Scientist: The target is a bacterial rhodanese domain-containing protein, possibly a single domain of it: MTGDISREELKAKMGRGDEFVLVDALSSEHYGSSHLPGATNLPYEFVDEAESLLPDKDAEIVVYCMNVDCEASTEEARELEGMGYRNVRHYAEGKQDWMRAGLPVEGKRASERSRL

The starting design is a nanobody: EVQLVESGGGLVQPGGSLRLSCAASGFTFGDYAMSWVRQAPGKGLEWIGRIGRLSTPNYNPSLKSLVTISRDNSKNTLYLQMNSLRAEDTATYYCARNAPITGFTIEALLRSLDYWGQGTTVTVSS

Folding the sequences together gives this model.
């Protein structure tokens, strides 16, 4: 069972410099275009690669995708828990919520977004 | 010794369907992601898709409407179902095993393929 994390909780964790792994469950094309700062890409269709990409099953992991209608991050969080990841959190409102709040992103379109 | 043997290729009419098989031996099949790759005459390699250990497939976006990848771990067999075939789908089709990937671009996925079959040829012609 995943625990949800709000935008403000996630922002606070980043501001404090907390140790955690931020995981973008979107496709590599979407991730390349923009993603939350420091996020690692693990598209849901590749969740079976989790053990090679996320070797520490005790790490705090925060998973997100596009928005509340995107099921990929919910399903990825559940699969990770089934694989033995013990501290998985879900940022359900996702990248859209982050960007609408004016927070910075990384990726090919980050400079276009930040200029708006 | 890792062996991958494709079968099921042949001549098919445009609009037709074909199912390819890949028999695997020499390793624990269920422990590995598996991929299909094709190469049309005179062209480079084109990654078709992959199916992971949890039996979740993912596809090259340009081909996802054409293909379905599945696996039967009890038979050590990988499958590629192709539908609505066109002349441009004429190619040699390869089964390959994925080593752990280092990225999710098509180039990275192709680099992860450590063992390949001999290929089976599909010709789409009226």
């Amino acid at each position: 069972m995943t625990g949800d994390i709000s935008r403000e909780e996630l922002k606070a964790k980043m501001g404090r410099g907390d140790e955690f792994v931020l995981v973008d469950a979107l496709s590599s094309e979407h991730y390349g275009s923009s993603h939350l700062p420091g996020a690692t890409n693990l598209p849901y269709e590749f969740v079976d690669e989790a053990e090679s990409l996320l070797p520490d099953k005790d790490a705090e992991i925060v998973v997100y995708c596009m928005n509340v209608d995107c099921e990929a991050s919910t399903e990825e969080a559940r699969e990770l828990e089934g694989m033995g990841y013990r501290n998985v959190r879900h940022y359900a409102e996702g990248k859209q919520d982050w960007m609408r709040a004016g927070l910075p992103v990384e990726g090919k379109r980050a400079s276009e977004r930040s200029r708006l | 010794e890792v062996q991958l043997v494709e079968s099921g290729g042949g001549l098919v009419q445009p609009g037709g369907s074909l199912r390819l098989s890949c028999a695997a031996s020499g390793f624990t099949f269920g422990d590995y992601a598996m991929s299909w790759v094709r190469q049309a005459p005179g062209k480079g390699l084109e990654w078709i898709g992959r199916i992971g250990r949890l039996s979740t497939p993912n596809y090259n976006p340009s081909l996802k409407s054409l293909v379905t990848i599945s696996r039967d771990n009890s038979k050590n067999t990988l499958y590629l179902q192709m539908n609505s075939l066109r002349a441009e789908d004429t190619a040699t089709y390869y089964c390959a095993r994925n080593a752990p990937i280092t990225g999710f671009t098509i180039e990275a996925l192709l680099r992860s393929l450590d063992y390949w079959g001999q290929g089976t040829t599909v010709t789409v012609s009226s």

How does it sit on the target?

Colleague: The predictions give it no reliable placement, so its contacts are unknown. Every structure and every effect described here is computed rather than measured. Each edit is made on the best design so far, the baseline, and residues are numbered sequentially along each chain, not by an antibody scheme.

Scientist: Take R50D/P100F, in the binder's CDR2 and CDR3 loops, where neither old residue has a known contact. Is the predicted binder better, worse or equivalent?

Colleague: Worse, so the start remains the baseline. This design has no settled position either, so contacts can't explain the loss, and the charge reversal can't be separated from the proline replacement.

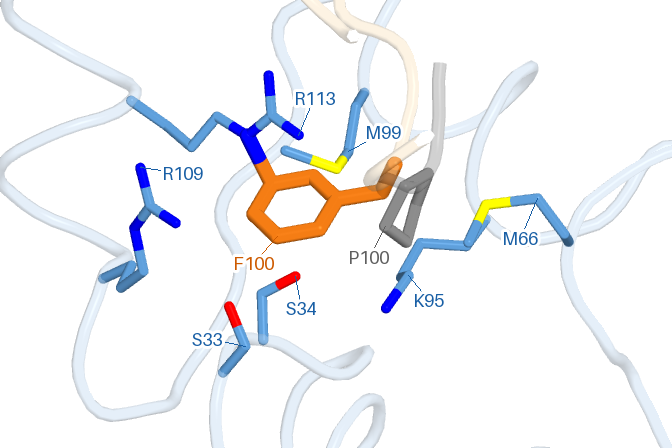
P100F, with the old binder laid onto the new pose, shows the old side chain in gray, the new in orange, and target residues including M66, K95 and M99 in blue. Dashes in these pictures mark polar contacts in a single prediction; the text goes by what most predictions agree on, which may be fewer bonds.

Scientist: L109 in CDR3 also has no known partner. Is predicted binding enhanced by L109I?

Colleague: No, it's essentially unaltered, and leucine stays. I109 does rest against the target's F46, but moving the branch on this hydrophobic side chain brings no clear advantage.

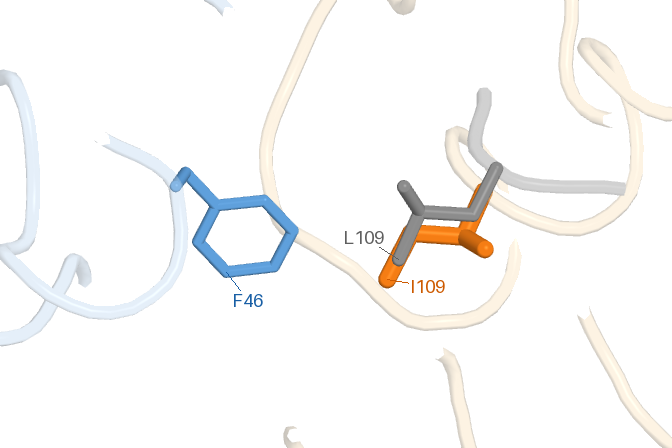
L109I is shown with target residue F46.

Scientist: T56I replaces a CDR2 threonine whose contacts are likewise unknown. Is binding expected to be preserved?

Colleague: Preserved and greatly improved in the prediction, making this the baseline. I56 packs against the target's Y44 and E45. Isoleucine keeps threonine's branching but replaces the hydroxyl with hydrocarbon, which probably suits the tyrosine ring and the nonpolar stem of the glutamate.

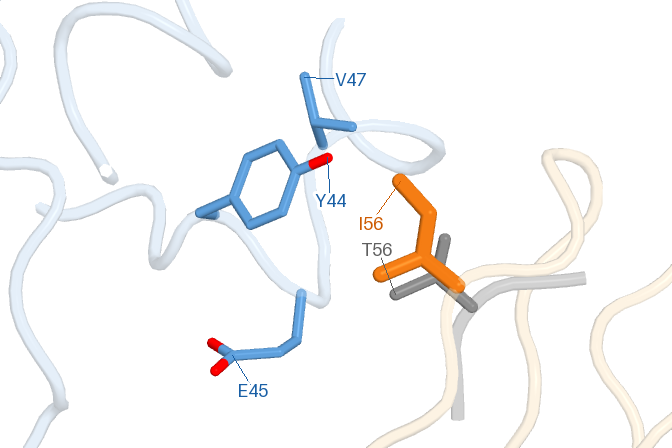
T56I is shown with target residues Y44, E45 and V47.

Scientist: The binder's R50 now lies against the target's F46 and forms salt bridges with its D48 and E49. Does predicted binding get worse or better with R50K?

Colleague: Much worse, most likely, so arginine stays. K50 keeps the F46 contact and the D48 bridge and hydrogen-bonds to the target's E45 backbone, but it loses E49. New backbone hydrogen bonds from binder I101 and F104 to target E49 and S28 don't compensate. Arginine's broad tip seems able to span both acids where lysine's single amine cannot.

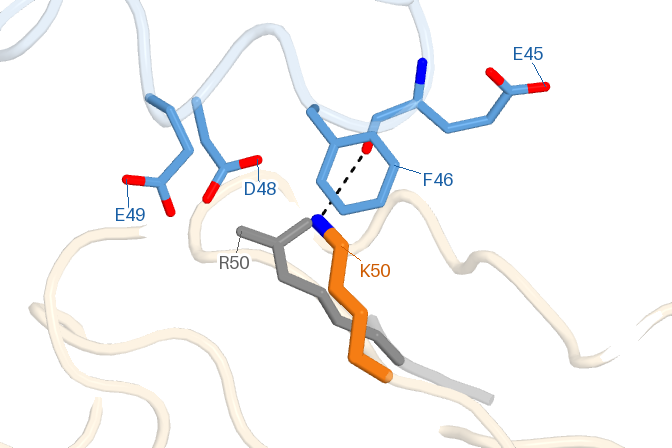
R50K is shown with target residues E45, F46, D48 and E49.

Scientist: The binder's I56 touches target Y44 and E45. True or false: relative to the baseline, I56F is predicted to favor binding.

Colleague: False; it's predicted to disfavor binding strongly, and I56 stays. F56 keeps Y44 but leaves E45, reaching the target's V47 and E79 instead. The rigid ring may be too bulky to sit where isoleucine does.

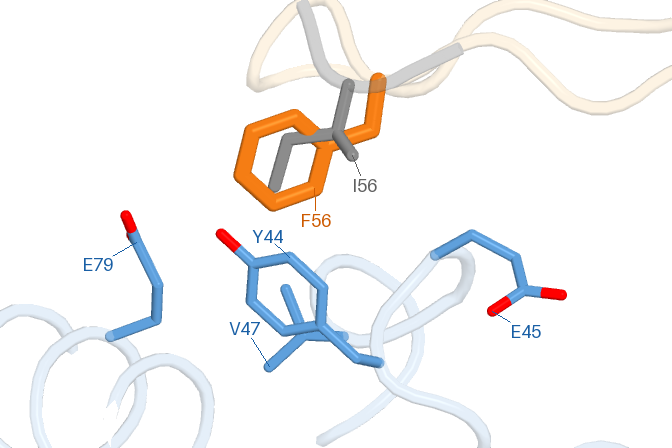
I56F is shown with target residues Y44, E45, V47 and E79.

Scientist: Return to binder R50, with its contacts to target F46, D48 and E49. With R50Y, would the modelled binder hold on more firmly?

Colleague: No, less firmly, so the edit is dropped. Y50 still touches F46 and hydrogen-bonds to both acids, while binder F104 gains contacts with target S28, N41 and L53. Neutral hydrogen bonds probably can't replace the salt bridges. The loss is smaller than with lysine, though, suggesting that reaching both acids matters as well as charge.

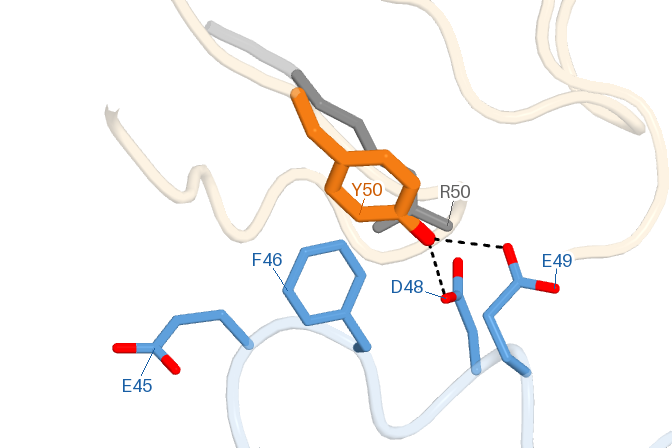
R50Y is shown with target residues E45, F46, D48 and E49.

Scientist: R53 in CDR2 leans on the target's D48, with hydrogen bonds involving each residue's backbone. Is R53K predicted to be better, worse or equivalent?

Colleague: Equivalent, and the baseline stands. K53 makes the same contacts, and binder F104 also touches target L53. Nothing here appears to need arginine's particular tip.

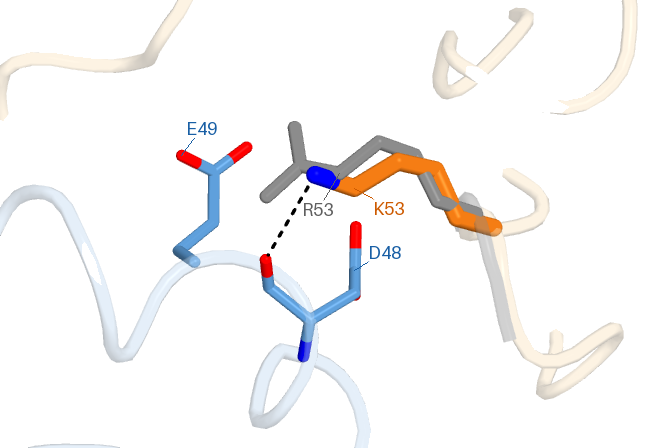
R53K is shown with target residues D48 and E49.

Scientist: F104 in CDR3 nestles against the target's L42, P43 and F46. Does F104Q enhance computed binding?

Colleague: No, it's greatly diminished, so F104 stays. Q104 still meets P43 and F46 but loses L42. A polar amide is probably a poor substitute for an aromatic ring on this hydrophobic patch.

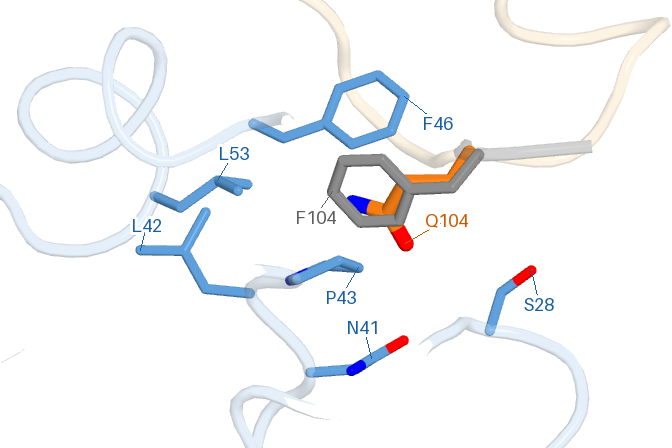
F104Q is shown with target residues including L42, P43, F46 and L53.

Scientist: N58 in CDR2 sits against target E45 and F46. Is predicted binding preserved with N58L?

Colleague: Yes, essentially preserved, with no change of baseline. L58 touches the same pair, and binder R50 gains a hydrogen bond to the target's E45 backbone. Removing polarity at roughly the same size seems to make little difference.

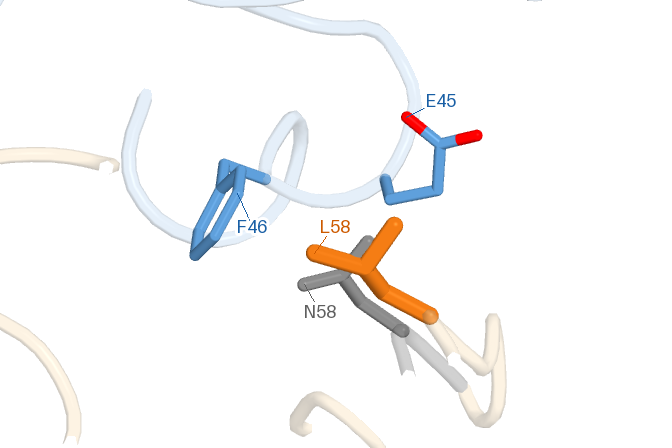
N58L is shown with target residues E45 and F46.

Scientist: I56M replaces the isoleucine lying on target Y44 and E45. Should we expect worse or better binding?

Colleague: Worse, most likely, and isoleucine is retained. M56 touches Y44 but no longer E45. A flexible, unbranched chain may fill this spot less snugly.

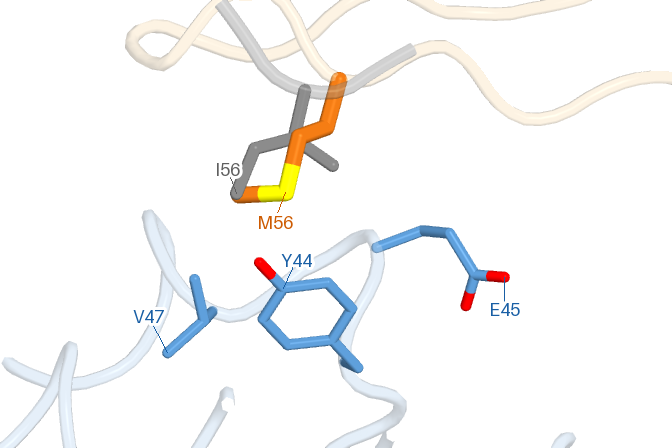
I56M is shown with target residues Y44, E45 and V47.

Scientist: Binder N58 still contacts target E45 and F46. True or false: N58A would favor predicted binding over the baseline.

Colleague: True, and it becomes the baseline. A58 keeps both contacts, while binder F104 gains a backbone hydrogen bond to target S28 and packing against target L53. Since leucine makes no difference here, the likely benefit is small size, which may let the surfaces settle closer.

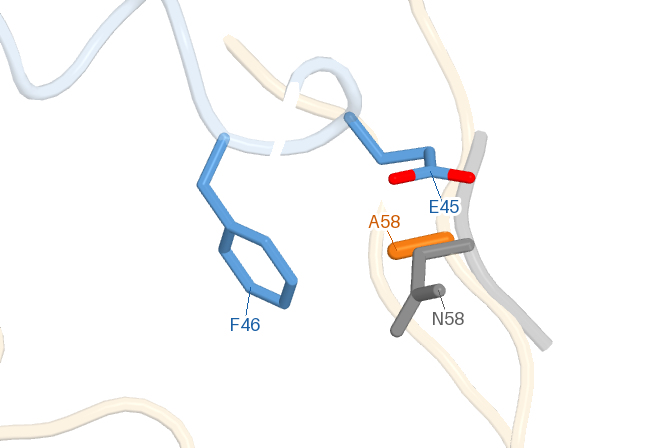
N58A is shown with target residues E45 and F46.

Scientist: In this baseline, binder R53 touches target D48 and hydrogen-bonds to that residue's backbone. Would R53K now give a firmer predicted hold?

Colleague: No, about as firm as before, so R53 stays. K53 still lies against D48, with the hydrogen bond now involving its own backbone. Either long, basic residue seems to serve.

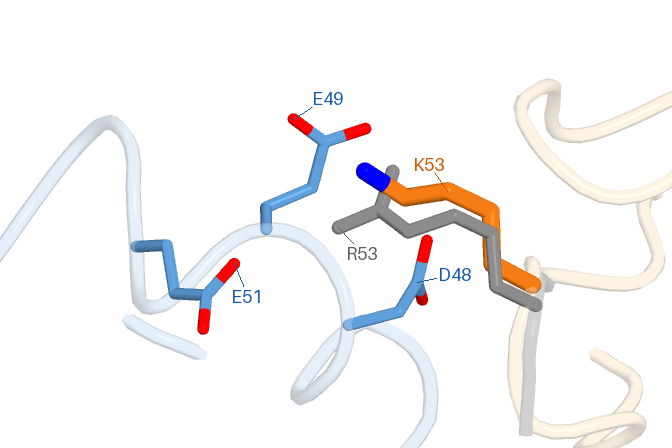
R53K is shown with target residues D48, E49 and E51.

Scientist: Its CDR2 neighbor L54 also rests on target D48. Does L54R make a better, worse or equivalent binder in the predictions?

Colleague: An equivalent one, and it isn't carried forward. R54 reaches a target helix, forming a salt bridge with E79 and touching M83, but both it and binder R53 lose their packing on D48. The gains and losses may cancel.

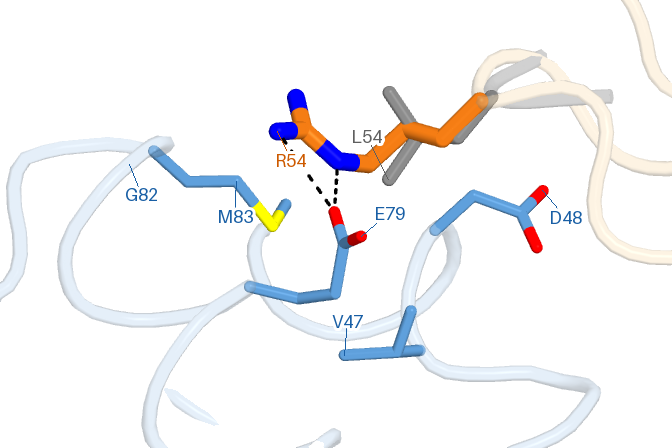
L54R is shown with target residues including D48, E79 and M83.

Scientist: A33 in CDR1 only grazes target D48. Is binding expected to be enhanced by A33N?

Colleague: No, diminished, so the baseline holds. N33 hydrogen-bonds to target D48 and E49, and the backbone of binder I101 bonds to E49 too. Those added contacts don't explain the loss. Perhaps a larger residue crowds the acids that binder R50 already engages.

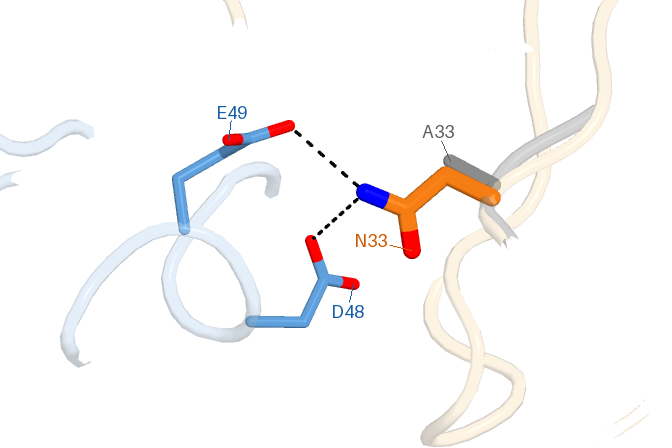
A33N is shown with target residues D48 and E49.

Scientist: Back at binder I56, against target Y44 and E45, does I56L preserve modelled binding?

Colleague: Yes, essentially, though I56 stays. L56 keeps both contacts, whereas phenylalanine and methionine each lose E45. This suggests a need for a medium-sized, branched hydrocarbon, with the exact branch point mattering little.

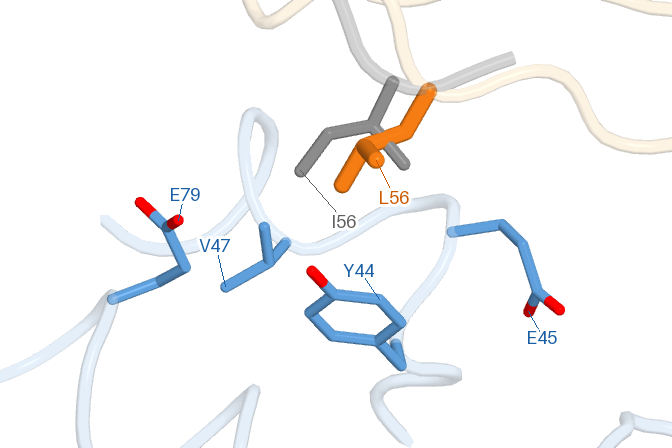
I56L is shown with target residues Y44, E45, V47 and E79.

Scientist: L54F puts a ring in place of the leucine touching target D48. Does predicted binding get worse or better?

Colleague: Most likely neither, so leucine remains. F54 keeps D48 and adds the target's V47 and M83. With leucine, arginine and phenylalanine all faring alike, this position looks tolerant.

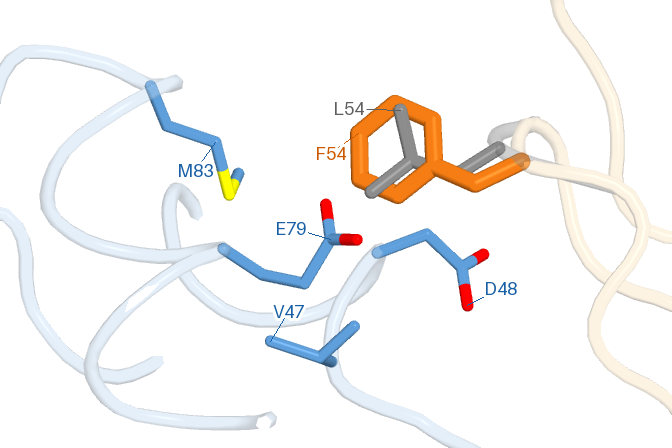
L54F is shown with target residues V47, D48, E79 and M83.

Scientist: Binder A33 just brushes target D48, and T105 in CDR3 has only a glancing contact with target S28. True or false: A33G/T105D is predicted to favor binding.

Colleague: True, and the pair enters the baseline. G33 has no consistent target contact. The D105 backbone hydrogen-bonds to S28, while binder F104 loses its own bond there, and the backbone of binder I101 gains one to target E49. This design alone can't tell us which edit helps.

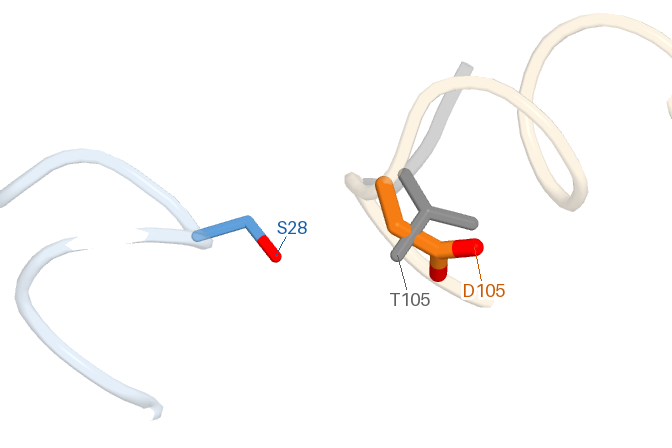
T105D is shown with target residue S28.

Scientist: D105T restores threonine where the binder's backbone bonds to target S28, leaving G33 in place. Would the predicted hold be firmer?

Colleague: No, about as firm as before, so D105 stays. T105 makes the same backbone bond, and binder F104 regains its bond to S28. Aspartate therefore seems dispensable, which points to A33G as the source of the earlier gain. Glycine may leave more room beside the target's acids, consistent with asparagine faring worse than alanine.

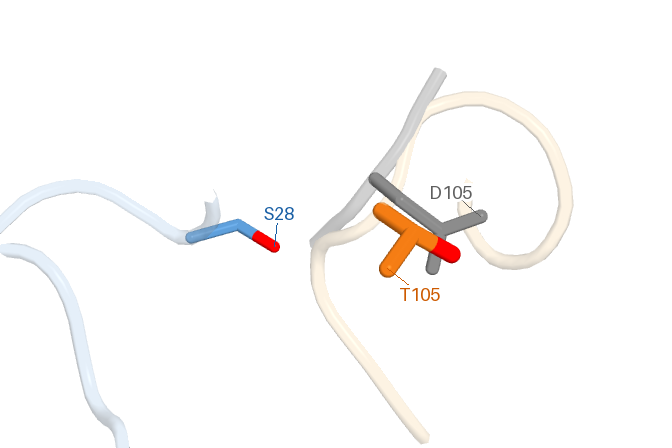
D105T is shown with target residue S28.

Scientist: Which design comes out best overall?

Colleague: The one carrying A33G/T56I/N58A/T105D. It has a confidently modelled interface and is predicted to bind far better than the start. Its sequence is: EVQLVESGGGLVQPGGSLRLSCAASGFTFGDYGMSWVRQAPGKGLEWIGRIGRLSIPAYNPSLKSLVTISRDNSKNTLYLQMNSLRAEDTATYYCARNAPITGFDIEALLRSLDYWGQGTTVTVSS

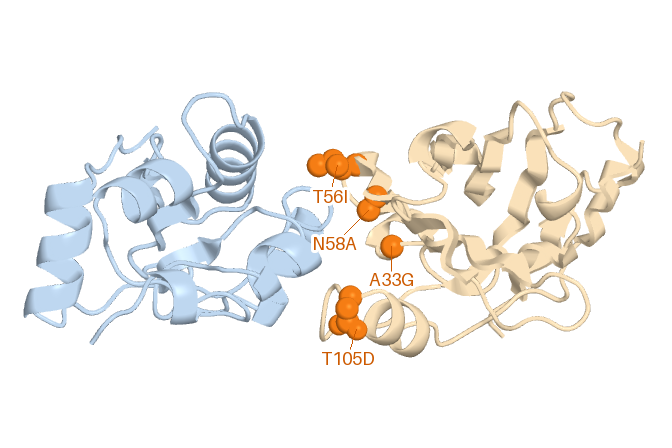
The whole final complex is shown with the target in pale blue, the binder in pale orange, and the side chains that differ from the start as orange spheres.

Scientist: So what does this target want from a binder?

Colleague: The predictions favor hydrophobic cover for the target's loop from L42 to F46, together with a positive partner for the neighboring helical acids D48 and E49. The target's F46 is the hub, surrounded by binder R50, A58, I101, F104 and L109.

On the binder, they favor arginine at 50 to bridge both acids, isoleucine or leucine at 56 against target Y44 and E45, and phenylalanine at 104 over the hydrophobic patch. Small residues do best at two other positions, alanine at 58 and apparently glycine at 33. Positions 53, 54 and 105 tolerate the alternatives tried, as does 109 in the starting design.

They disfavor lysine or tyrosine at 50, threonine, methionine or phenylalanine at 56, glutamine at 104, and asparagine at 33. Extra contacts alone are a poor guide, since several designs add them and fare no better, or worse. The predictions favor a close fit at the main anchors, with little bulk beside them.